Designing a minibinder for a DUF488 domain-containing protein

The binder covers a surface of the target, a DUF488 domain-containing protein, made mostly of loops, where a tyrosine and some small hydrophobic side chains lie among many charged ones.

The target sequence is MLVSVKNFIMIKVKRIYDEPSPEDGLRVLVDRLWPRGVKKEVARVDVWLKEIAPSDELRKWFSHDPGRWEEFKVKYREELEGNPNLARLAQLVRENNAVTLLYSAKDRDRNNAVALREVLEGYLSRS

The 63-residue binder starts as QNEPLSEYQQYLYEEVAEMAAEYGKESPKLREIYDRLKKEPLTKDEFLEILDEFNYEIWKFMQ

A model of the two together, with the target as the first chain:
């Protein structure tokens, strides 16, 4: 159905240290801590949604260990099921042509933003 | 990987280098980070690696 075109809105993930692009749309930082040395104006962060980030306990447990990635995704999904900011972020995605989730982690493939996008895409497809 | 810093990354570099210089007066690890930032030529990959270390050290130092 063409009415569902907004279901094709891309949820991007991008490291905050990579250059901003007009194609990024709404830029949402999803880390709990603001990276030092990064000015909000220069990084063009539109929304800092720190309350959606993994708990400090989960973040420290994961410690960027690739061997814990699959379990991290399961645990983070469980944390998000009770987090009201998931609905808030979903609403931002519906209201914008594009949304980019920003993160600072070194590993571009296994980080909180990638896991959050998976959860968010599932949430939006069922809603 | 051996690419020069983008204009955006140059702004980040300036902020990080200033902080590393200031706090490096009292932190040997941040002083080391400052010295690495000043090594030329500095590639994008080298800068991004240093940023990761900087964030770890600056937060630990400032607590």
């Amino acid at each position: 159905m063409l009415v569902s075109v907004k279901n094709f809105i891309m949820i991007k993930v991008k490291r905050i240290y990579d250059e901003p692009s007009p194609e990024d749309g709404l830029r949402v930082l999803v880390d709990r801590l603001w990276p030092r040395g990064v000015k909000k104006e220069v990084a063009r962060v539109d929304v800092w949604l720190k309350e959606i980030a993994p708990s400090d306990e989960l973040r420290k447990w994961f410690s960027h260990d690739p061997g814990r990635w699959e379990e991290f995704k399961v645990k983070y999904r469980e944390e998000l099921e009770g987090n009201p900011n998931l609905a808030r972020l979903a609403q931002l995605v519906r209201e914008n042509n594009a949304v980019t989730l920003l993160y600072s982690a070194k590993d571009r493939d296994r980080n909180n933003a990638v896991a959050l996008r998976e959860v968010l895409e599932g949430y939006l497809s069922r809603s | 990987q051996n690419e020069p810093l983008s204009e955006y990354q140059q702004y980040l570099y300036e902020e990080v280098a200033e902080m590393a210089a200031e706090y490096g007066k009292e932190s040997p690890k941040l002083r080391e980070i400052y010295d690495r930032l000043k090594k030329e030529p500095l590639t994008k990959d080298e800068f991004l690696e240093i940023l990761d270390e900087f964030n770890y050290e600056i937060w630990k130092f400032m607590q």

All structures and binding changes here come from computational assessment of predicted interfaces, and none is measured. The binder meets the target mainly through its first and third helices. Each design adds mutations to the parent, the best binder so far.

In the starting binder, Glu15 touches target Gly37 and forms a salt bridge with Lys39. Binder Glu49 pairs with target Lys106, which binder Asp52 also touches, and binder Trp59 rests on target Arg36. Does the version with E15Y, E49D, D52K and W59D improve on the parent? No, predicted binding declines, and the binder cannot be placed reliably. Removing an acid near one target lysine and adding a positive charge near another may both contribute.

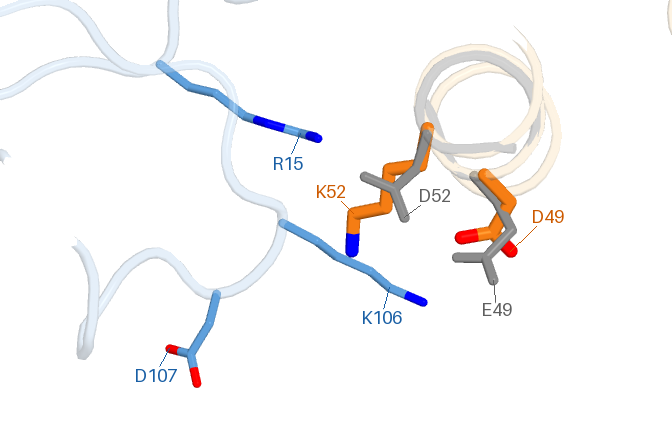
D52K and E49D overlaid on the parent's pose near target Arg15, Lys106 and Asp107, with old side chains gray, new ones orange and target residues blue. The close-ups each come from a single predicted structure, whose polar contacts are dashed; the text goes by what most predictions agree on, which may be fewer bonds.

On the binder's third helix, Phe54 leans on target Arg36, while Asn55 hydrogen-bonds to that residue's backbone and to target Tyr17. Are F54W and N55D likely to hurt the interaction? No, they should help, and this design becomes the parent. Trp54 now bonds to the Arg36 backbone, while Asp55 only grazes the target. The ring NH of tryptophan, which phenylalanine lacks, may outweigh the losses, which include the Glu49 salt bridge and binder Leu48's packing against target Tyr17.

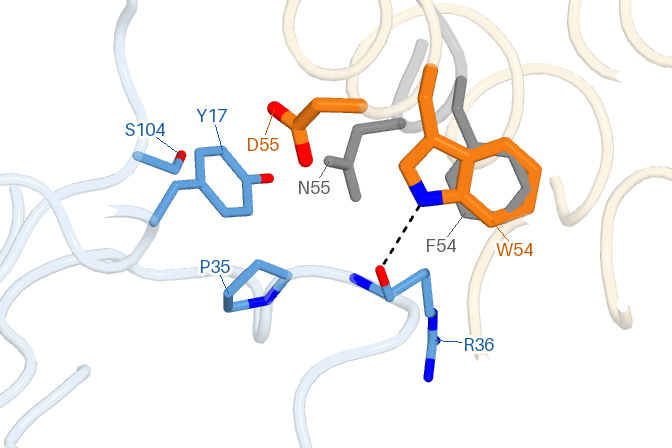
N55D and F54W beside target Tyr17, Pro35, Arg36 and Ser104.

Binder Asp55 brushes target Tyr17, Pro35 and Ser104, and binder Ile58 lies against target Arg36. Does the variant with D55S and I58D lose affinity? Yes, predicted affinity falls sharply, leaving no dependable pose. Aspartate might seem a natural partner for arginine, but this spot may need nonpolar contact with the arginine's long stem.

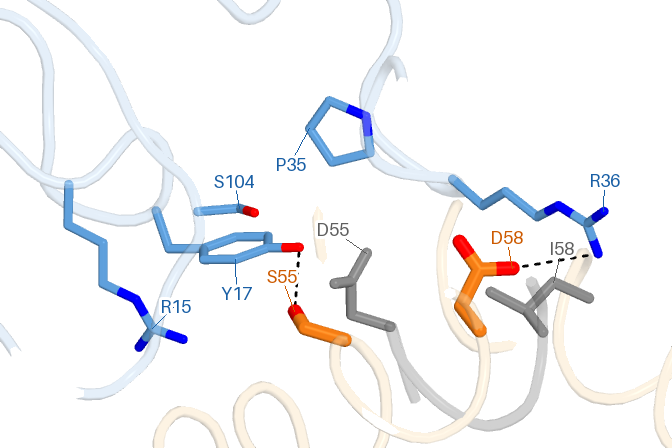
D55S and I58D near target Arg15, Tyr17 and Arg36.

Met19, on the binder's first helix, also touches target Arg36. Gain, loss or no change from M19Q together with D55Q, at the loosely engaged aspartate? No change is predicted, so the parent stays. Gln55 meets target Pro35 and hydrogen-bonds to Tyr17 and the Arg36 backbone, and binder Leu48 regains its packing, but Gln19 hardly reaches the target. These effects may cancel.

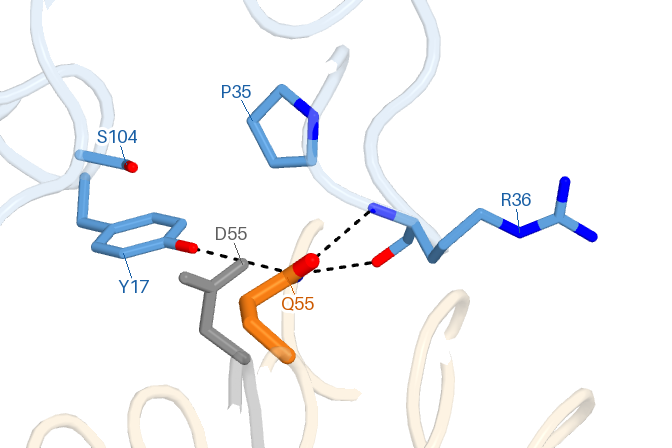
D55Q among target Tyr17, Pro35, Arg36 and Ser104.

Binder Tyr11 sits against target Val42, and binder Met62 against target Arg36. Is the effect of Y11W with M62I enhancing, neutral or detrimental? Strongly detrimental, in the prediction. The binder's placement becomes uncertain; tryptophan may be too bulky beside the valine, or isoleucine may lack methionine's flexible reach.

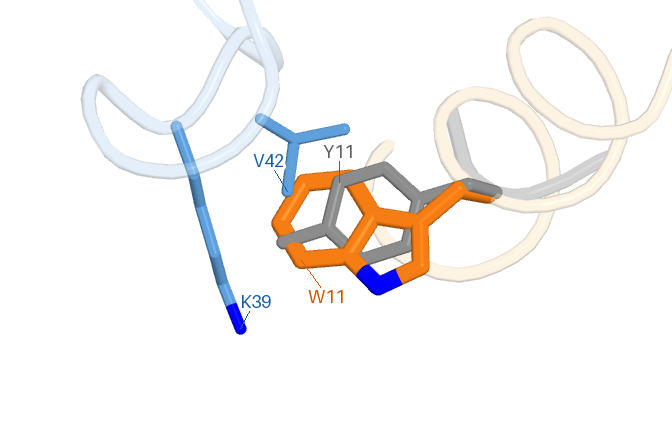
Y11W beside target Lys39 and Val42.

Ser6, in a binder loop, touches target Glu19, and binder Leu12 nestles against target Tyr17 and Val38. Do S6R and L12Y improve binding over the parent? No, predicted binding declines steeply, and no trustworthy pose emerges. A tyrosine may crowd the space that leucine fills, though the arginine could share the blame.

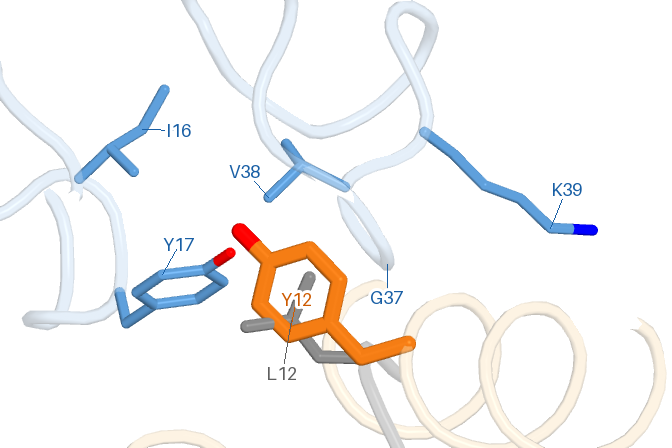
L12Y near target Ile16, Tyr17 and Val38.

Binder Tyr11, Glu15 and Leu51 touch target Val42, Gly37 and Tyr17 respectively, while binder Asp55 makes only glancing contact. Are Y11F, E15Q, L51K and D55I likely to hurt? Yes, they are expected to hurt badly. No reliable complex is available to inspect, but putting a charged lysine into the hydrophobic contact with Tyr17 is a plausible cost.

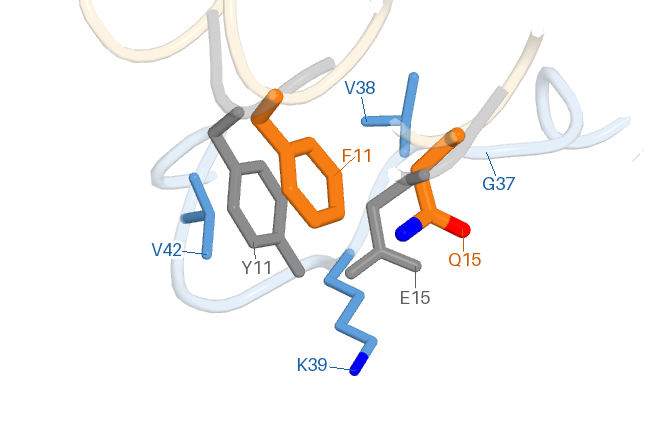
E15Q and Y11F overlaid on the parent's pose near target Gly37, Lys39 and Val42.

Binder Gln9 hydrogen-bonds to the backbone of target Tyr17, binder Tyr11 and Leu51 cover target Val42 and Tyr17, and binder Asp52 pairs with target Arg15 beside Lys106. Does the variant with Q9S, Y11S, L51V and D52Y lose affinity? Yes, the computed loss is large and the pose unresolved. Three side chains shrink and a salt-bridging acid disappears, so several contacts probably suffer together.

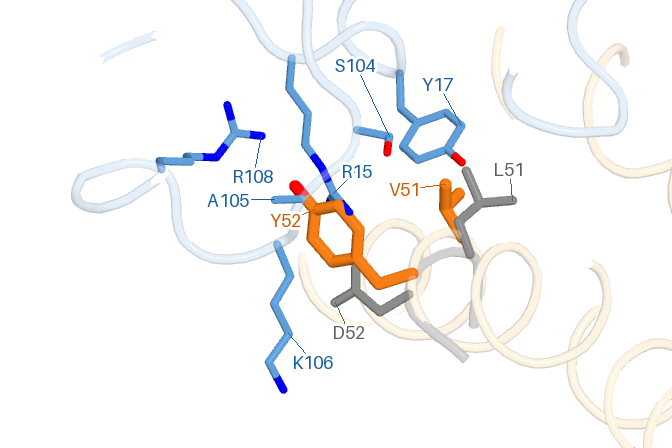
D52Y and L51V overlaid on the parent's pose near target Arg15, Tyr17 and Lys106.

Binder Tyr8 bonds to the backbone of target Ile16 and lies across Tyr17 through Pro20, Val42 and Ala43. Binder Ser6 touches target Glu19, while binder Val16 and Asp55 just skim the surface. Gain, loss or no change from S6Y, Y8Q, V16I and D55E? A large predicted loss, with no clear placement. Removing the broadly engaged Tyr8 ring is the likeliest cause, though it is not tested alone.

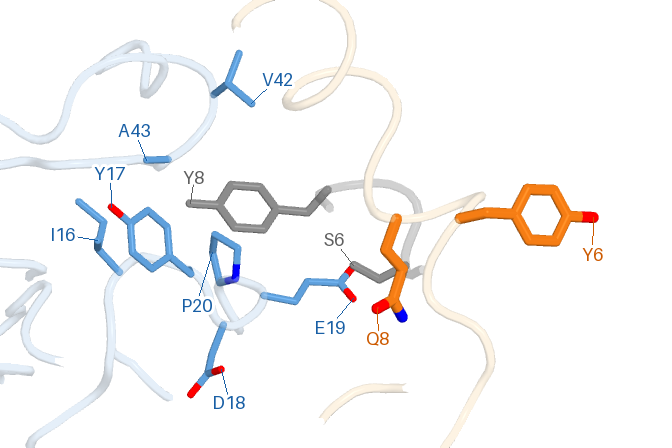
Y8Q and S6Y overlaid on the parent's pose near target Ile16 through Pro20.

Binder Tyr11, Leu51 and Trp59 contact target Val42, Tyr17 and Leu33 respectively, and binder Leu48 scarcely reaches target Arg15, Tyr17 and Arg108. Are Y11V, L48Y, L51I and W59E together enhancing, neutral or detrimental? Enhancing, as modelled, and all four carry forward. Val11 and Ile51 keep the old contacts, while Glu59 has no steady partner. Tyr48 lies against target Tyr17 and hydrogen-bonds to Asp18. Binder Phe47 also reaches Tyr17, and binder Glu15 trades target Gly37 for a bond to the Lys39 backbone. Fuller enclosure of the target tyrosine may explain the gain.

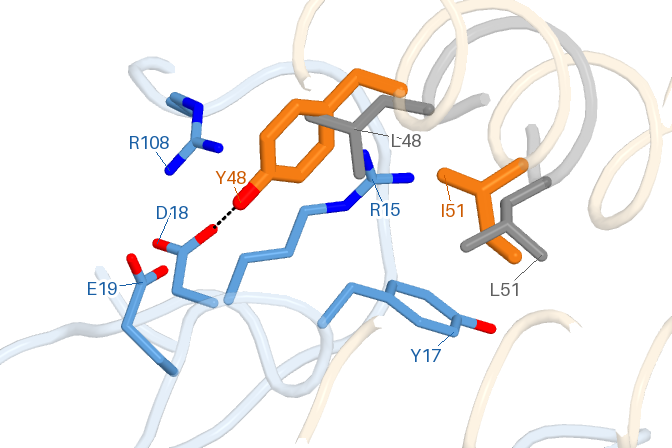
L48Y and L51I beside target Arg15, Tyr17 and Asp18.

Binder Glu26 and Tyr56, on the first and third helices, make no lasting target contact. Does the variant with E26K and Y56E lose affinity? No, predicted affinity is preserved, and the parent is kept. Binder Tyr8 slips off target Val42, but neither new residue engages the target, which probably explains the tolerance.

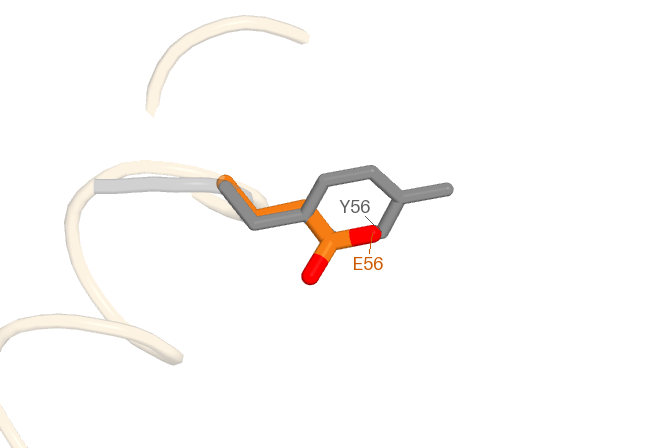
Y56E, with no target residue close enough to draw.

Binder Tyr8 and Gln9 hold the target backbone at Ile16 and Tyr17, binder Ile51 touches that tyrosine, and Glu32 on the binder's second helix has no stable partner. Do Y8E, Q9D, E32A and I51L improve on the parent? No, predicted binding is far weaker and the pose uncertain. Besides removing the ring, these mutations put acids near target Asp18 and Glu19, which may repel them.

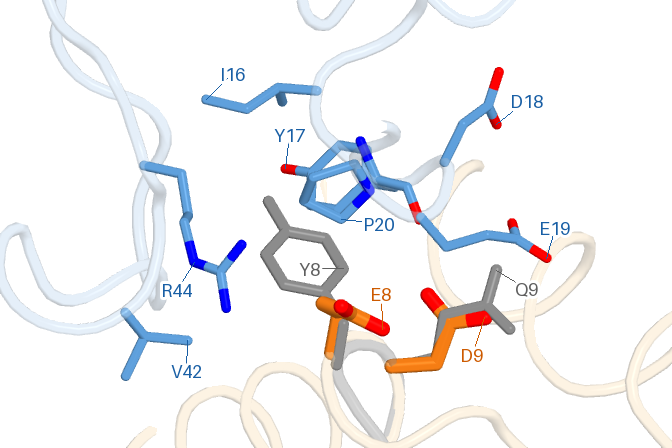
Y8E and Q9D overlaid on the parent's pose near target Tyr17, Asp18 and Glu19.

Alongside the backbone bonds of Tyr8 and Gln9, the binder lays Met19 against target Arg36 and Gly37, and Ile58 against the same arginine. Are Y8N, Q9N, M19Y and I58T likely to hurt? Yes, severely, according to the prediction, which finds no settled pose. The replacements are uncharged, suggesting that lost shape and reach can be costly even without repulsion.

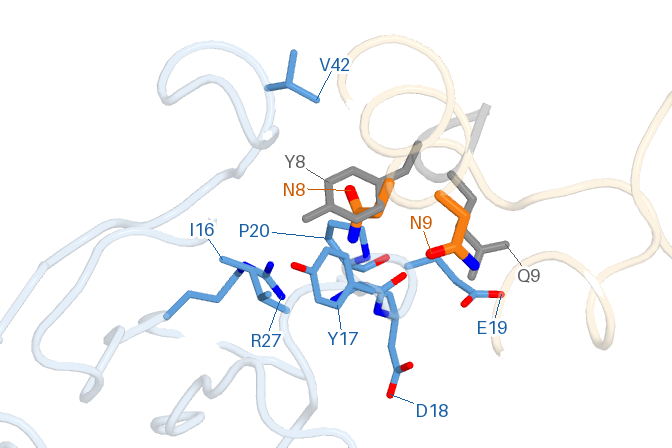
Y8N and Q9N overlaid on the parent's pose near target Ile16 through Pro20.

In this parent, Asp55 forms a salt bridge with target Arg15 and a hydrogen bond with Tyr17. Binder Tyr8 and Tyr48 grip the same loop, and binder Glu18 brushes target Lys39. Gain, loss or no change from Y8S, E18Y, Y48Q and D55S? A heavy computed loss, without a credible pose. Stripping two rings and an acid from around target Tyr17 probably undoes the center of the interface.

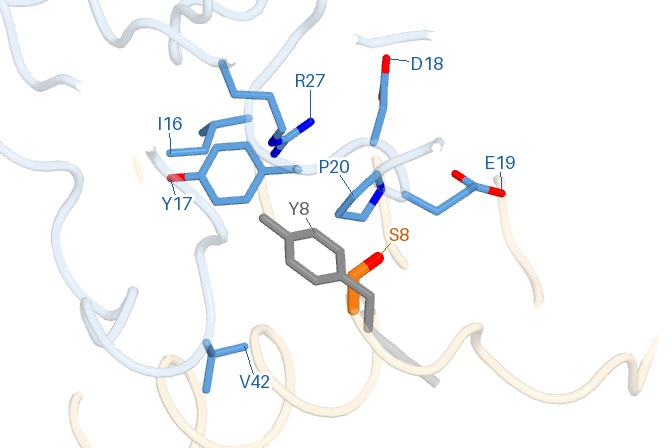
Y8S overlaid on the parent's pose near target Ile16 through Pro20 and Val42.

Binder Leu12, Tyr48 and Ile51 surround target Tyr17, the first two also reaching target Val38 and Asp18 respectively, and binder Ile58 meets target Arg36. Is the set L12M, Y48F, I51Y and I58L enhancing, neutral or detrimental? Detrimental, by prediction. Tyr51 adds hydrogen bonds to Tyr17 and the Arg36 backbone, and Leu58 keeps its contact, but Met12 loses Val38 and Phe48 cannot bond to Asp18. Binder Val11 and Phe47 also disengage. The lost contacts seem to outweigh the new polar ones.

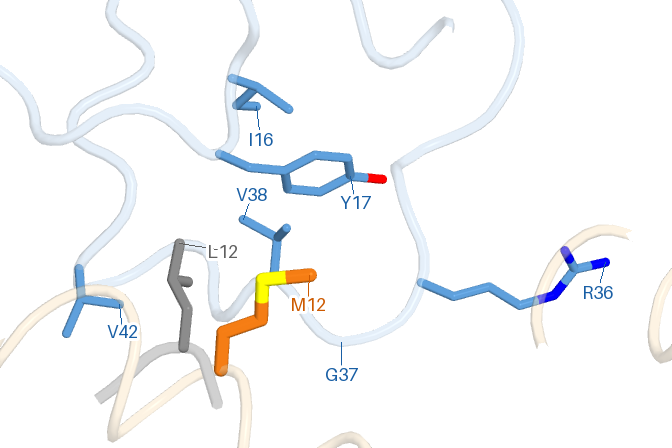
L12M near target Tyr17, Val38 and Val42.

Binder Val11 touches target Val42, binder Phe47 and Tyr48 flank target Tyr17, and binder Glu59 has no consistent contact. Does the variant with V11L, F47I, Y48T and E59Q lose affinity? Yes, modelled affinity drops greatly, and the binder's position is unclear. Losing both rings, along with the hydroxyl that reaches target Asp18, is a likely reason.

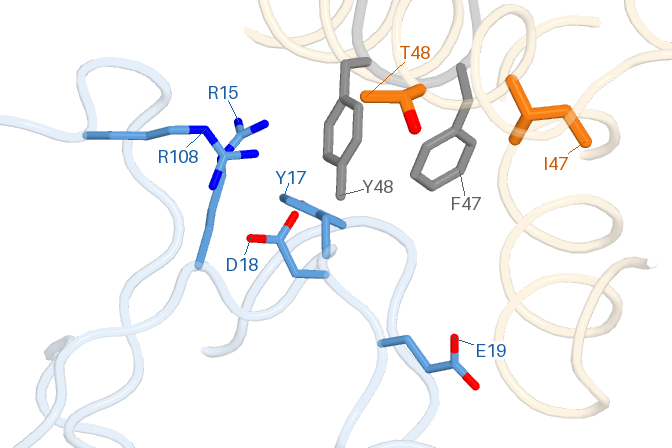
Y48T and F47I near target Arg15, Tyr17 and Asp18.

Binder Asp55 engages target Arg15 and Tyr17, whereas binder Tyr13, Ser27 and Lys60 have no steady target partners. Do Y13K, S27N, D55E and K60E improve on the parent? Yes, predicted binding improves greatly, making this the new parent. Glu55 keeps the salt bridge and hydrogen bond and also reaches target Ser104, while the other three stay out of contact. Glutamate's extra carbon may give better geometry, though so small a contact change does not fully explain the gain.

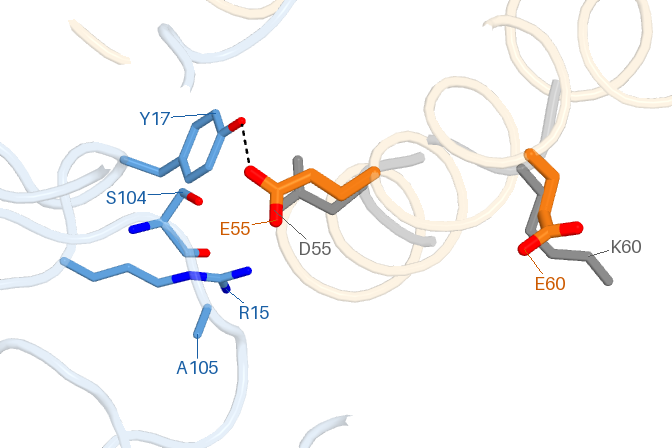
D55E and K60E with target Arg15, Tyr17, Ser104 and Ala105.

Binder Met19 covers target Arg36 and Gly37, while binder Tyr48, Ile51 and Glu55 gather around target Tyr17, with bonds extending to Asp18 and Arg15. Are M19Q, Y48F, I51L and E55N likely to hurt? Yes, the predicted harm is large. Phe48, Leu51 and Asn55 all still meet Tyr17, but the Asp18 hydrogen bond and Arg15 salt bridge vanish, and Gln19 lets go of Arg36. Covering the tyrosine apparently needs the support of these surrounding contacts.

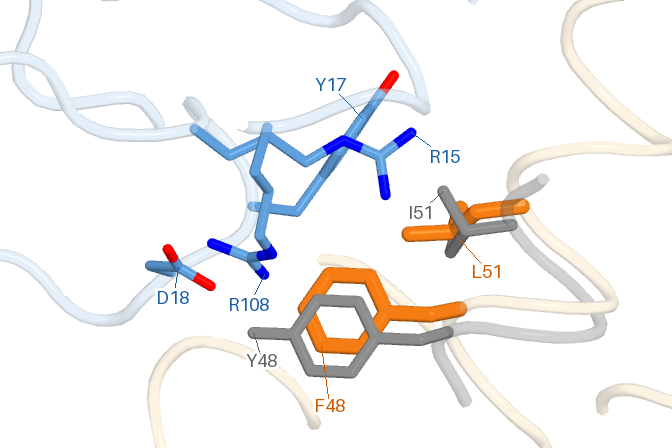
Y48F and I51L near target Arg15, Tyr17 and Asp18.

The best design overall carries Y11V, Y13K, S27N, L48Y, L51I, F54W, N55E, W59E and K60E, and is predicted to bind far better than the start, with a confidently modelled interface. Its sequence is QNEPLSEYQQVLKEEVAEMAAEYGKENPKLREIYDRLKKEPLTKDEFYEIIDEWEYEIEEFMQ

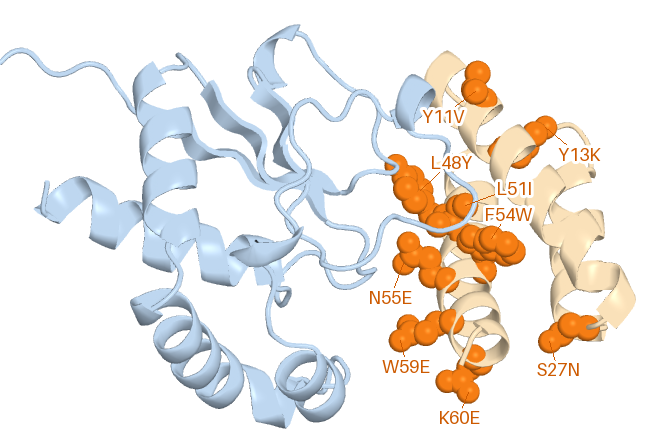
The final complex, with the target pale blue, the binder pale orange and side chains that differ from the start as orange spheres.

The predictions favor a binder that surrounds target Tyr17 and bonds to its neighbors, although grouped mutations leave individual contributions uncertain. On the binder's first helix, that means Tyr8 for broad packing and a backbone bond, Gln9 for another backbone bond, and modest hydrophobic residues at 11 and 12. On its third helix, it means Tyr48 with its hydroxyl toward target Asp18, an aliphatic residue at 51, and acids at 52 and 55 facing target Arg15, preferably glutamate at 55. Target Arg36 is best served by binder Trp54 bonding to its backbone, with nonpolar support from positions 19, 58 and 62.

The predictions disfavor designs that replace the Tyr8 ring, put small or nonaromatic polar residues at 48, crowd position 11 with tryptophan or 12 with tyrosine, or bring charge into the hydrophobic contacts at 51 and 58.